# Tuning a helical minibinder against a DUF7352 protein

A tryptophan on a β-strand marks this site on the DUF7352 domain-containing protein from Streptosporangiales. The loops around it offer an acidic patch, histidines and a leucine to a 93-residue minibinder.

Target sequence: MTTSYKQMFRYAVPIDDNPHLLRLAADPVKVATCTIGTMTPGVEFWAEWRHDVQLAERTFQVFGTGHPVPVNAIHRGTAERDMHGLVWHLYELEPNRG

Starting binder: MASEEERREIRRLVRRMARITRRGATPESKRQMRRLAREVVRRTRASPEIRELLRAVSPNNLLGHFYVFMVAVRDFARRNGISPDDLIPLELQ

Predicted starting complex, target first:
């Protein structure tokens, strides 16, 4: 019996001032704080993956509460307060002009 | 217990950090936030763990320095029985 499957993949974005390009098959569904490697603060999220869906290049950036965000950025999630009491927000940026 | 003078010093640093945050990431604001993170880590007598976080932040990473700054202030507040709301504006929390 052959059955099609999908998978939930994890992605991470460092907390820095930079946009980060990721290849996704679906929208993020949950956002949390994490540590990338041993010491780098980050935001993680999950998105469904399917082998039959072409991946799209999408750009994400993390912002802190009260920090300026580009007006056209799309909110994708806010993590629960982390172990140090900080709150981080994941935004999707418009792609560079093509 | 933190003295009134110590609390005033920390609140002054937080006001400077908040002004820089409103400007967003520029070469100047990145440098200023780095200096503030280093200063607040010293003034709060931050733990070795917080000092290690500071060392790991790239020089040009405003959000990373903001993170360390906020961790140091919140740890100072906790150690001294002070609410973070007394030190940090709510709009940044």
């Amino acid at each position: 019996m052959t059955t099609s499957y999908k998978q939930m993949f994890r992605y991470a974005v460092p907390i820095d001032d930079n946009p980060h390009l990721l290849r996704l098959a679906a929208d993020p569904v949950k956002v949390a704080t994490c540590t990338i490697g041993t010491m780098t603060p980050g935001v993680e999220f999950w998105a469904e993956w399917r082998h039959d869906v072409q991946l799209a290049e999408r750009t994400f950036q993390v912002f802190g509460t009260g920090h300026p965000v580009p007006v056209n950025a799309i909110h994708r999630g806010t993590a629960e307060r982390d172990m140090h009491g900080l709150v981080w927000h994941l935004y999707e940026l418009e792609p560079n002009r093509g | 217990m933190a003295s009134e003078e110590e609390r005033r010093e920390i609140r002054r640093l937080v006001r400077r950090m908040a002004r820089i945050t409103r400007r967003g990431a520029t070469p100047e604001s990145k440098r200023q936030m780095r200096r503030l993170a280093r200063e607040v880590v010293r003034r709060t007598r931050a733990s070795p763990e917080i000092r290690e976080l500071l060392r790991a932040v790239s020089p040009n990473n405003l959000l990373g320095h903001f993170y360390v700054f906020m961790v140091a202030v919140r740890d100072f507040a906790r150690r001294n029985g002070i609410s973070p709301d007394d030190l940090i504006p709510l709009e940044l929390q």

The binder's fourth helix lays Phe66 and Tyr67 against that tryptophan, Trp88. The start of this helix meets target Asp16 and Asp17, and its later turns run past target His84 and Leu86. All structures and binding effects here are computed, and would need experiments to confirm them. Each step modifies the baseline, meaning the best design so far.

## 1. Pro48Arg

Pro48Arg yields a binder predicted to grip the target about as firmly as the starting design. Neither side chain makes a lasting target contact from this position in helix 3. Binder Glu52 loses its contact with target Met39 at no apparent cost, and the baseline stays.

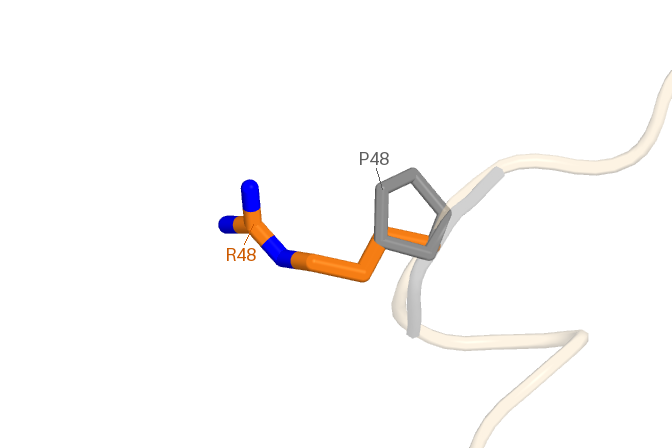
Pro48Arg, with the old side chain gray and the new one orange; target residues, blue in close-ups, are too distant to appear here. Throughout, dashed lines are the polar contacts of just the one model drawn; only those that persist from model to model count as bonds in the text.

## 2. Glu91Gly/Leu92Phe

With Glu91Gly/Leu92Phe, predicted binding is flat against the baseline. In the binder's tail, Glu91 only grazes target Thr65 and Gly66, whereas glycine forms a backbone-to-backbone hydrogen bond with Gly66. Phenylalanine rests on Gly66 as leucine does. The pair brings no net benefit and is dropped.

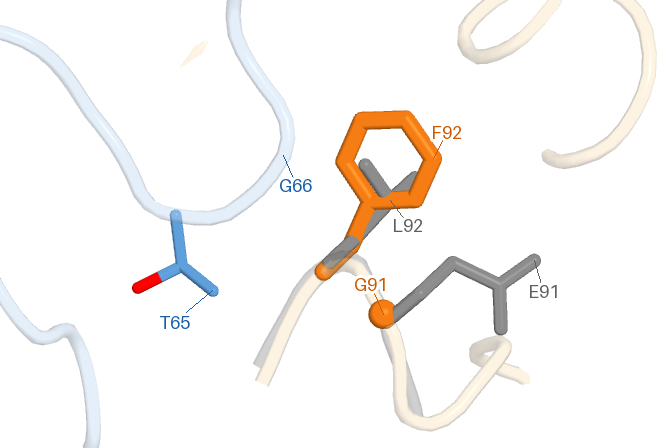
Glu91Gly/Leu92Phe beside target Thr65 and Gly66.

## 3. Leu92Ile/Gln93Arg

Incorporating Leu92Ile/Gln93Arg is expected to reduce affinity. Binder residue 92 gives up its packing against target Gly66, and residue 93 its backbone hydrogen bond to target Arg81, leaving only glancing contacts. Isoleucine's branching may fit poorly, or the new arginine may be repelled by Arg81. Neither swap is kept.

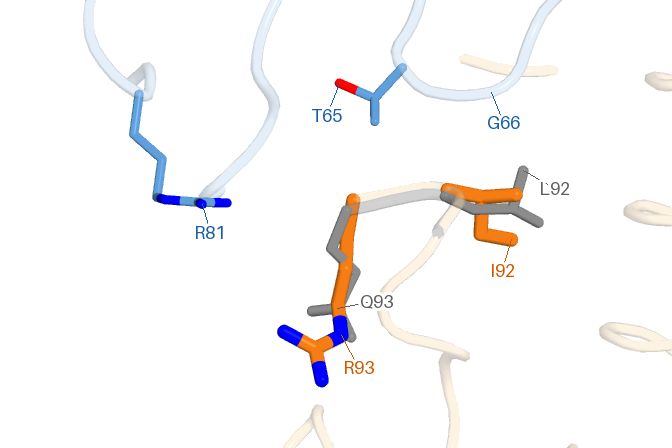
Leu92Ile/Gln93Arg with target Thr65, Gly66 and Arg81.

## 4. Val71Thr

Val71Thr gives a modelled grip much like the baseline's. Threonine has nearly the shape of valine and sits against target His84 in the same way, so this helix 4 position seems to tolerate a small polar group. Valine stays.

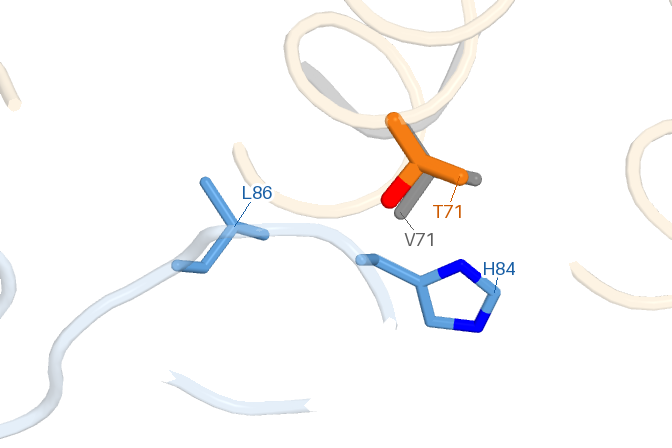
Val71Thr near target His84 and Leu86.

## 5. Gln32Glu

Gln32Glu on the binder leaves computed binding level. This helix 2 position has no persistent contact with the target as either amide or acid, which probably explains why the added charge matters so little. The baseline is unchanged.

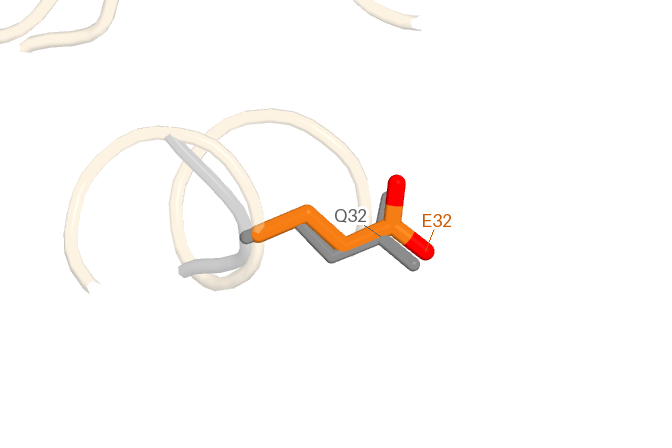
Gln32Glu, with no target residue near enough to draw.

## 6. Ala56Arg

Introducing Ala56Arg is not predicted to alter affinity appreciably. Alanine in helix 3 touches target Met39, and the much longer arginine does the same without finding a partner for its charge. Alanine is retained.

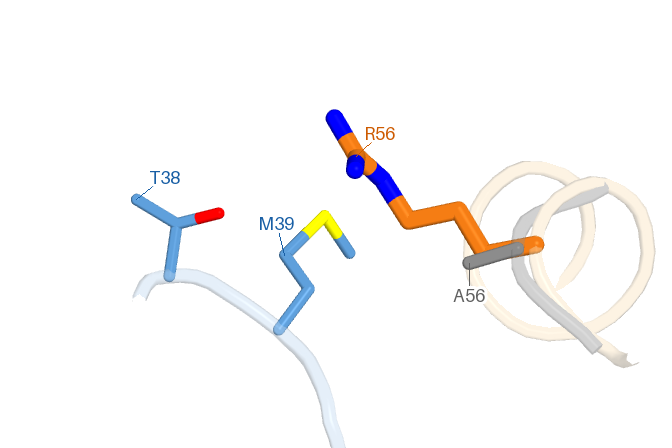
Ala56Arg beside target Thr38 and Met39.

## 7. Asn61Lys

Asn61Lys produces a binder expected to hold the target less firmly than the baseline. Asparagine, in the loop leading into helix 4, nestles against target Asp16; lysine loses that contact and merely brushes Asp17. A positive charge looks attractive near these aspartates, but the shorter residue's fit appears to count for more. Asn61 stays.

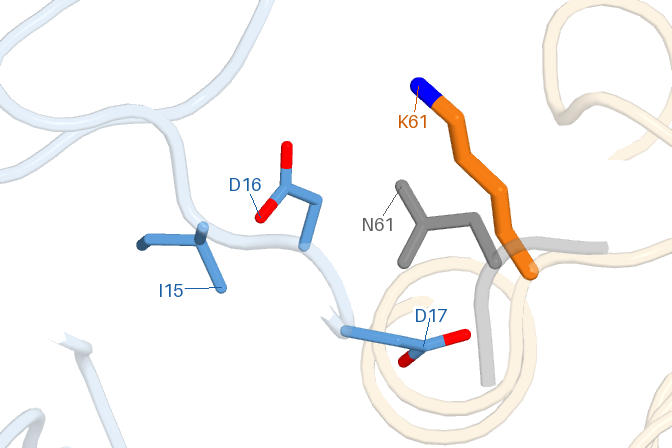
Asn61Lys with target Ile15, Asp16 and Asp17.

## 8. Arg74Asn

With Arg74Asn, predicted binding goes up, and this design becomes the baseline. Arginine in helix 4 hydrogen-bonds to the backbone of target His84 and leans on Gly85, but it also lies close to the positive charge of target Arg81. Asparagine keeps the hydrogen bond and is neutral. Relief of that repulsion is the likely gain, apparently outweighing the loss of the Gly85 contact and of binder Tyr67's packing against target Leu86.

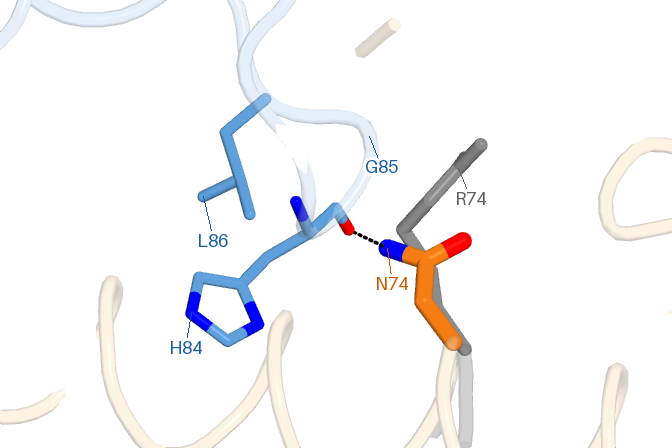
Arg74Asn alongside target His84, Gly85 and Leu86.

## 9. Leu63Lys/Leu92Tyr

Adding Leu63Lys/Leu92Tyr is predicted to boost affinity, and both swaps join Asn74 in the baseline. Near the start of helix 4, leucine lies against target Ile15, Asp16 and His67. Lysine trades Ile15 for target Phe63, keeps the other packing and the backbone hydrogen bond to Asp17, and adds hydrogen bonds to the backbones of target Asp16 and Val62. Its hydrocarbon stem can pack much as leucine does, while its amine can reach carbonyl oxygens.

In the tail, tyrosine takes over leucine's contact with target Gly66, and elsewhere binder Tyr67 regains target Leu86. The new hydrogen bonds offer a plausible explanation, but the swaps arrive together, so the gain belongs to the pair.

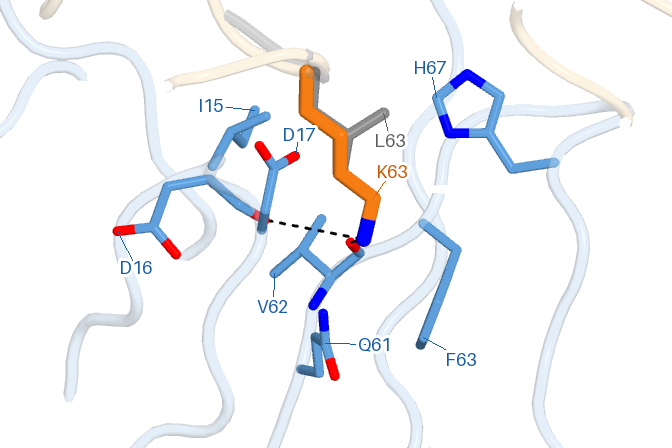
Leu63Lys among target Ile15, Asp16, Asp17, Val62, Phe63 and His67.

## 10. Thr21Ile/Lys63Thr

Thr21Ile/Lys63Thr yields a looser predicted grip than the new baseline and is set aside. Isoleucine in helix 1 preserves threonine's contact with target His67. Binder Thr63 packs with target Ile15, Asp16 and Trp88 and gains a hydrogen bond to Asp17, but lacks lysine's bonds to the Asp16 and Val62 backbones. Its shorter reach may be the cost, although neither swap is tested alone.

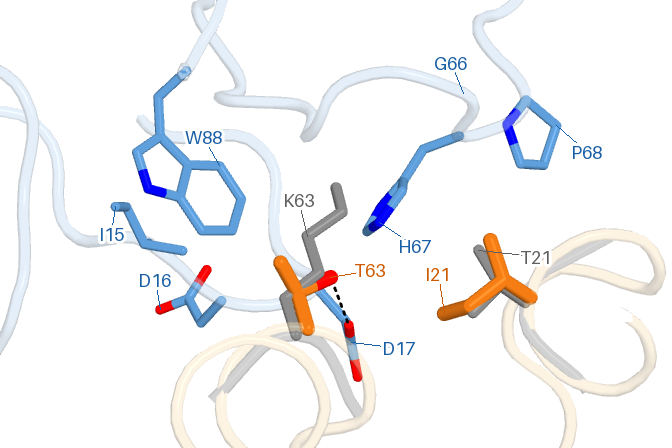
Thr21Ile/Lys63Thr with target Ile15, Asp16, Asp17, His67 and Trp88.

## 11. Asn61Arg/Met70Leu

Asn61Arg/Met70Leu sends computed binding far below the baseline, and both swaps are discarded. Beforehand, binder Asn61 contacts target Asp16 and binder Met70 contacts target Leu86. The variant cannot be placed reliably on the target, so there are no new contacts to interpret. Step 7 makes a long basic residue at 61 suspect, but leucine may contribute too.

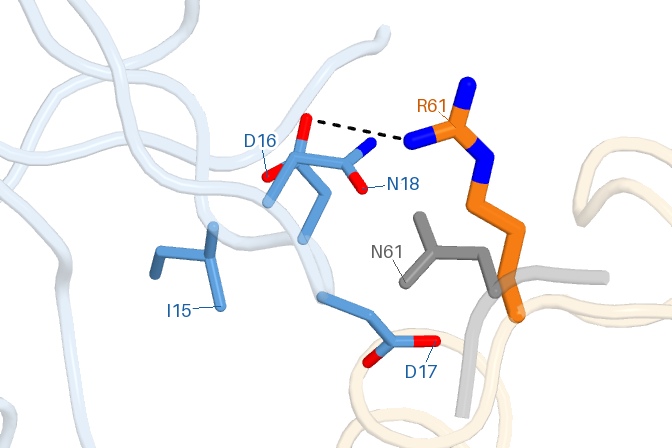
Asn61Arg near target Ile15, Asp16, Asp17 and Asn18.

## 12. Met70Trp

Incorporating Met70Trp is expected to lower affinity. Tryptophan still meets target Leu86 from helix 4, while binder Lys63 and Asn74 pick up packing against target Ile15 and His84, respectively. These contacts do not explain the decline. Perhaps a rigid indole fits against Leu86 less comfortably than flexible methionine, which stays.

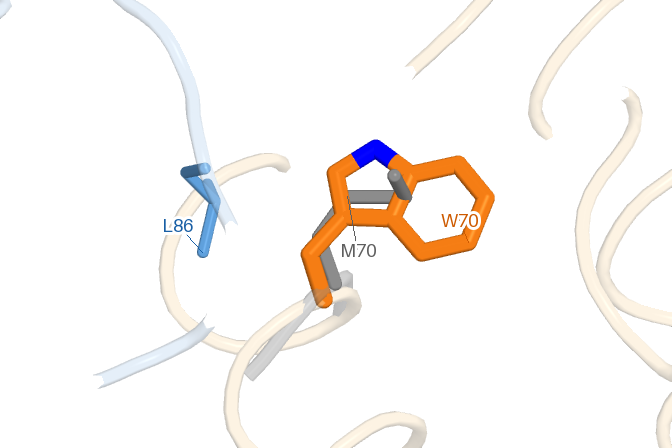
Met70Trp against target Leu86.

## 13. Met70Phe

Met70Phe makes a binder modelled to grip less firmly than the baseline. The ring keeps the contact with target Leu86, but binder Tyr67 loses its own. That loss also accompanies the gain in step 8, so it is unlikely to be the whole cause. Taken with tryptophan, the result suggests that aromatic bulk suits this spot poorly, and Met70 remains.

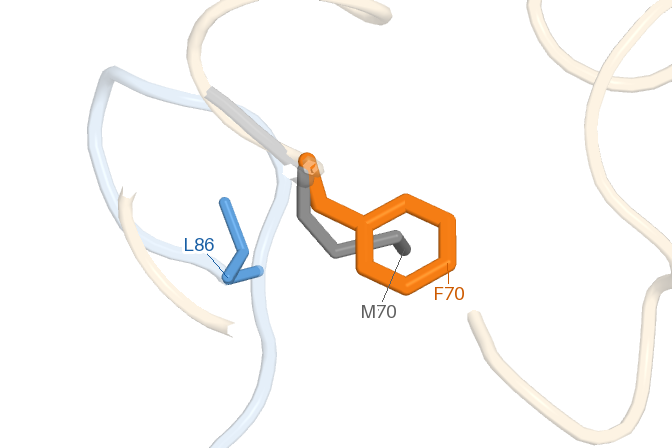
Met70Phe against target Leu86.

## 14. Val71Lys

With Val71Lys, predicted binding is sharply down. Lysine maintains valine's packing against target His84 and even hydrogen-bonds to it, and binder Asn74 now packs there too. Farther along the helix, however, binder Lys63 loses its bond to the backbone of target Val62. Since threonine is tolerated at 71, a long, charged side chain may be shifting the helix at the expense of its other end. Valine is kept.

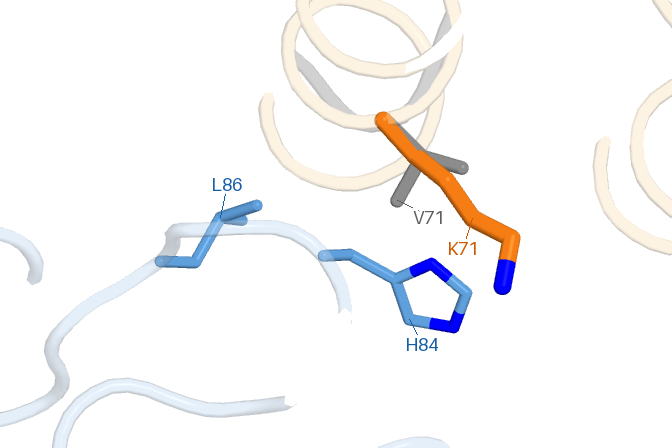
Val71Lys beside target His84 and Leu86.

## 15. Lys63Glu/Glu91His

Introducing Lys63Glu/Glu91His is predicted to reduce affinity greatly. In the baseline, Lys63 bonds to the target backbone, and Glu91 now has a main-chain hydrogen bond with target Gly66. No trustworthy bound arrangement emerges for the variant. A carboxylate cannot donate lysine's hydrogen bonds and would plausibly be repelled by target Asp16 and Asp17, though histidine's share is unknown. Neither swap goes forward.

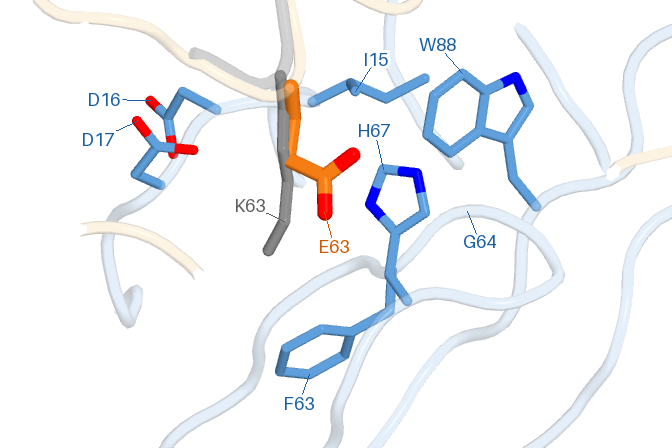
Lys63Glu among target Ile15, Asp16, Asp17, Phe63, His67 and Trp88.

## 16. Lys63Ala

Lys63Ala yields a weaker computed grip than the baseline. Alanine retains the backbone hydrogen bond to target Asp17 and touches Ile15 and Asp16, but loses the packing against target Phe63 and His67 and the bonds to the Asp16 and Val62 backbones. This swap isolates position 63 and supports a contribution from the lysine side chain itself, which stays.

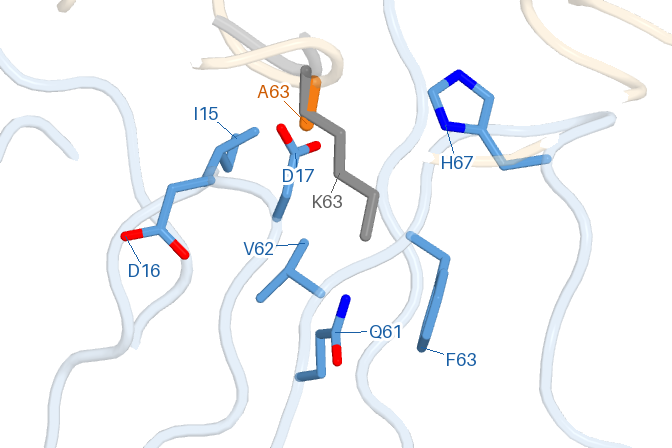
Lys63Ala with target Ile15, Asp16, Asp17, Val62, Phe63 and His67.

## 17. Thr21Leu

Thr21Leu on the binder leaves predicted binding essentially flat. Either residue rests against target His67, so a larger, greasier side chain seems to add little here. The baseline keeps threonine.

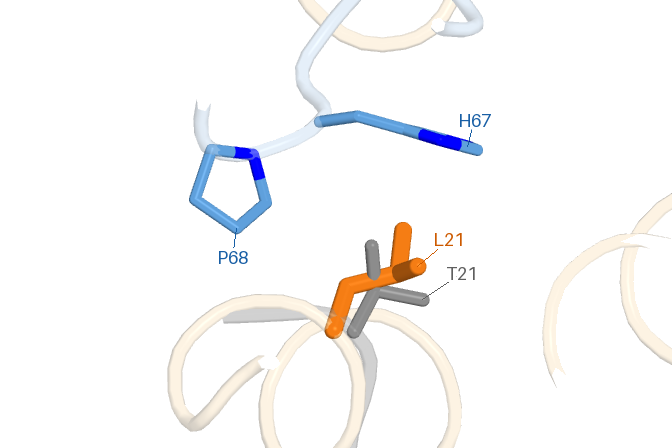
Thr21Leu next to target His67 and Pro68.

## The best design

The best design comes from step 9 and carries Leu63Lys/Arg74Asn/Leu92Tyr. It is predicted to bind far better than the starting design, and its interface is modelled with confidence.

Final binder: MASEEERREIRRLVRRMARITRRGATPESKRQMRRLAREVVRRTRASPEIRELLRAVSPNNLKGHFYVFMVAVNDFARRNGISPDDLIPLEYQ

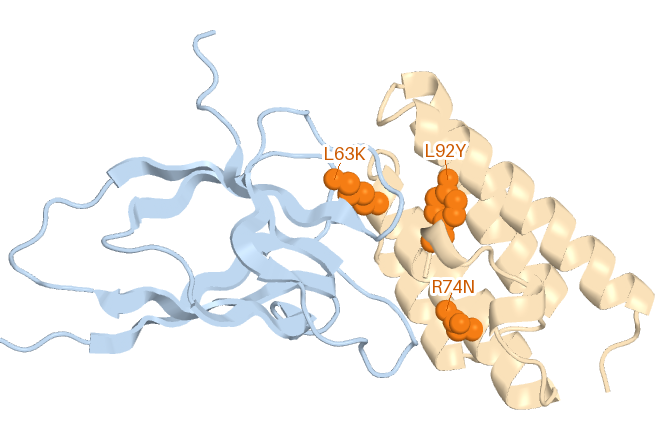
The whole final complex, with the target pale blue, the binder pale orange and the side chains that differ from the start as orange spheres.

## What this target wants

The predictions favor an interface carried by binder helix 4. Phe66 and Tyr67 cover target Trp88, though neither is varied here. Position 63 does best with lysine, long enough to pack and still donate hydrogen bonds to the target backbone beside the acidic loop. Position 70 favors flexible methionine against target Leu86, position 71 a compact valine or threonine against target His84, and position 74 a neutral hydrogen-bonding residue, here asparagine.

Around that helix, the models favor keeping Asn61 against target Asp16, the backbone bonds from binder residues 62 and 63 to target Asp17, and a tail that reaches target Gly66 and Arg81. The single swaps at binder positions 21, 32, 48 and 56 make little difference.

The predictions argue against long basic residues at 61 and 71, a positive charge near target Arg81, aromatic rings at 70, and short or, probably, acidic residues at 63. Added contacts alone are a poor guide, since a swap can gain a hydrogen bond locally and still lower predicted affinity.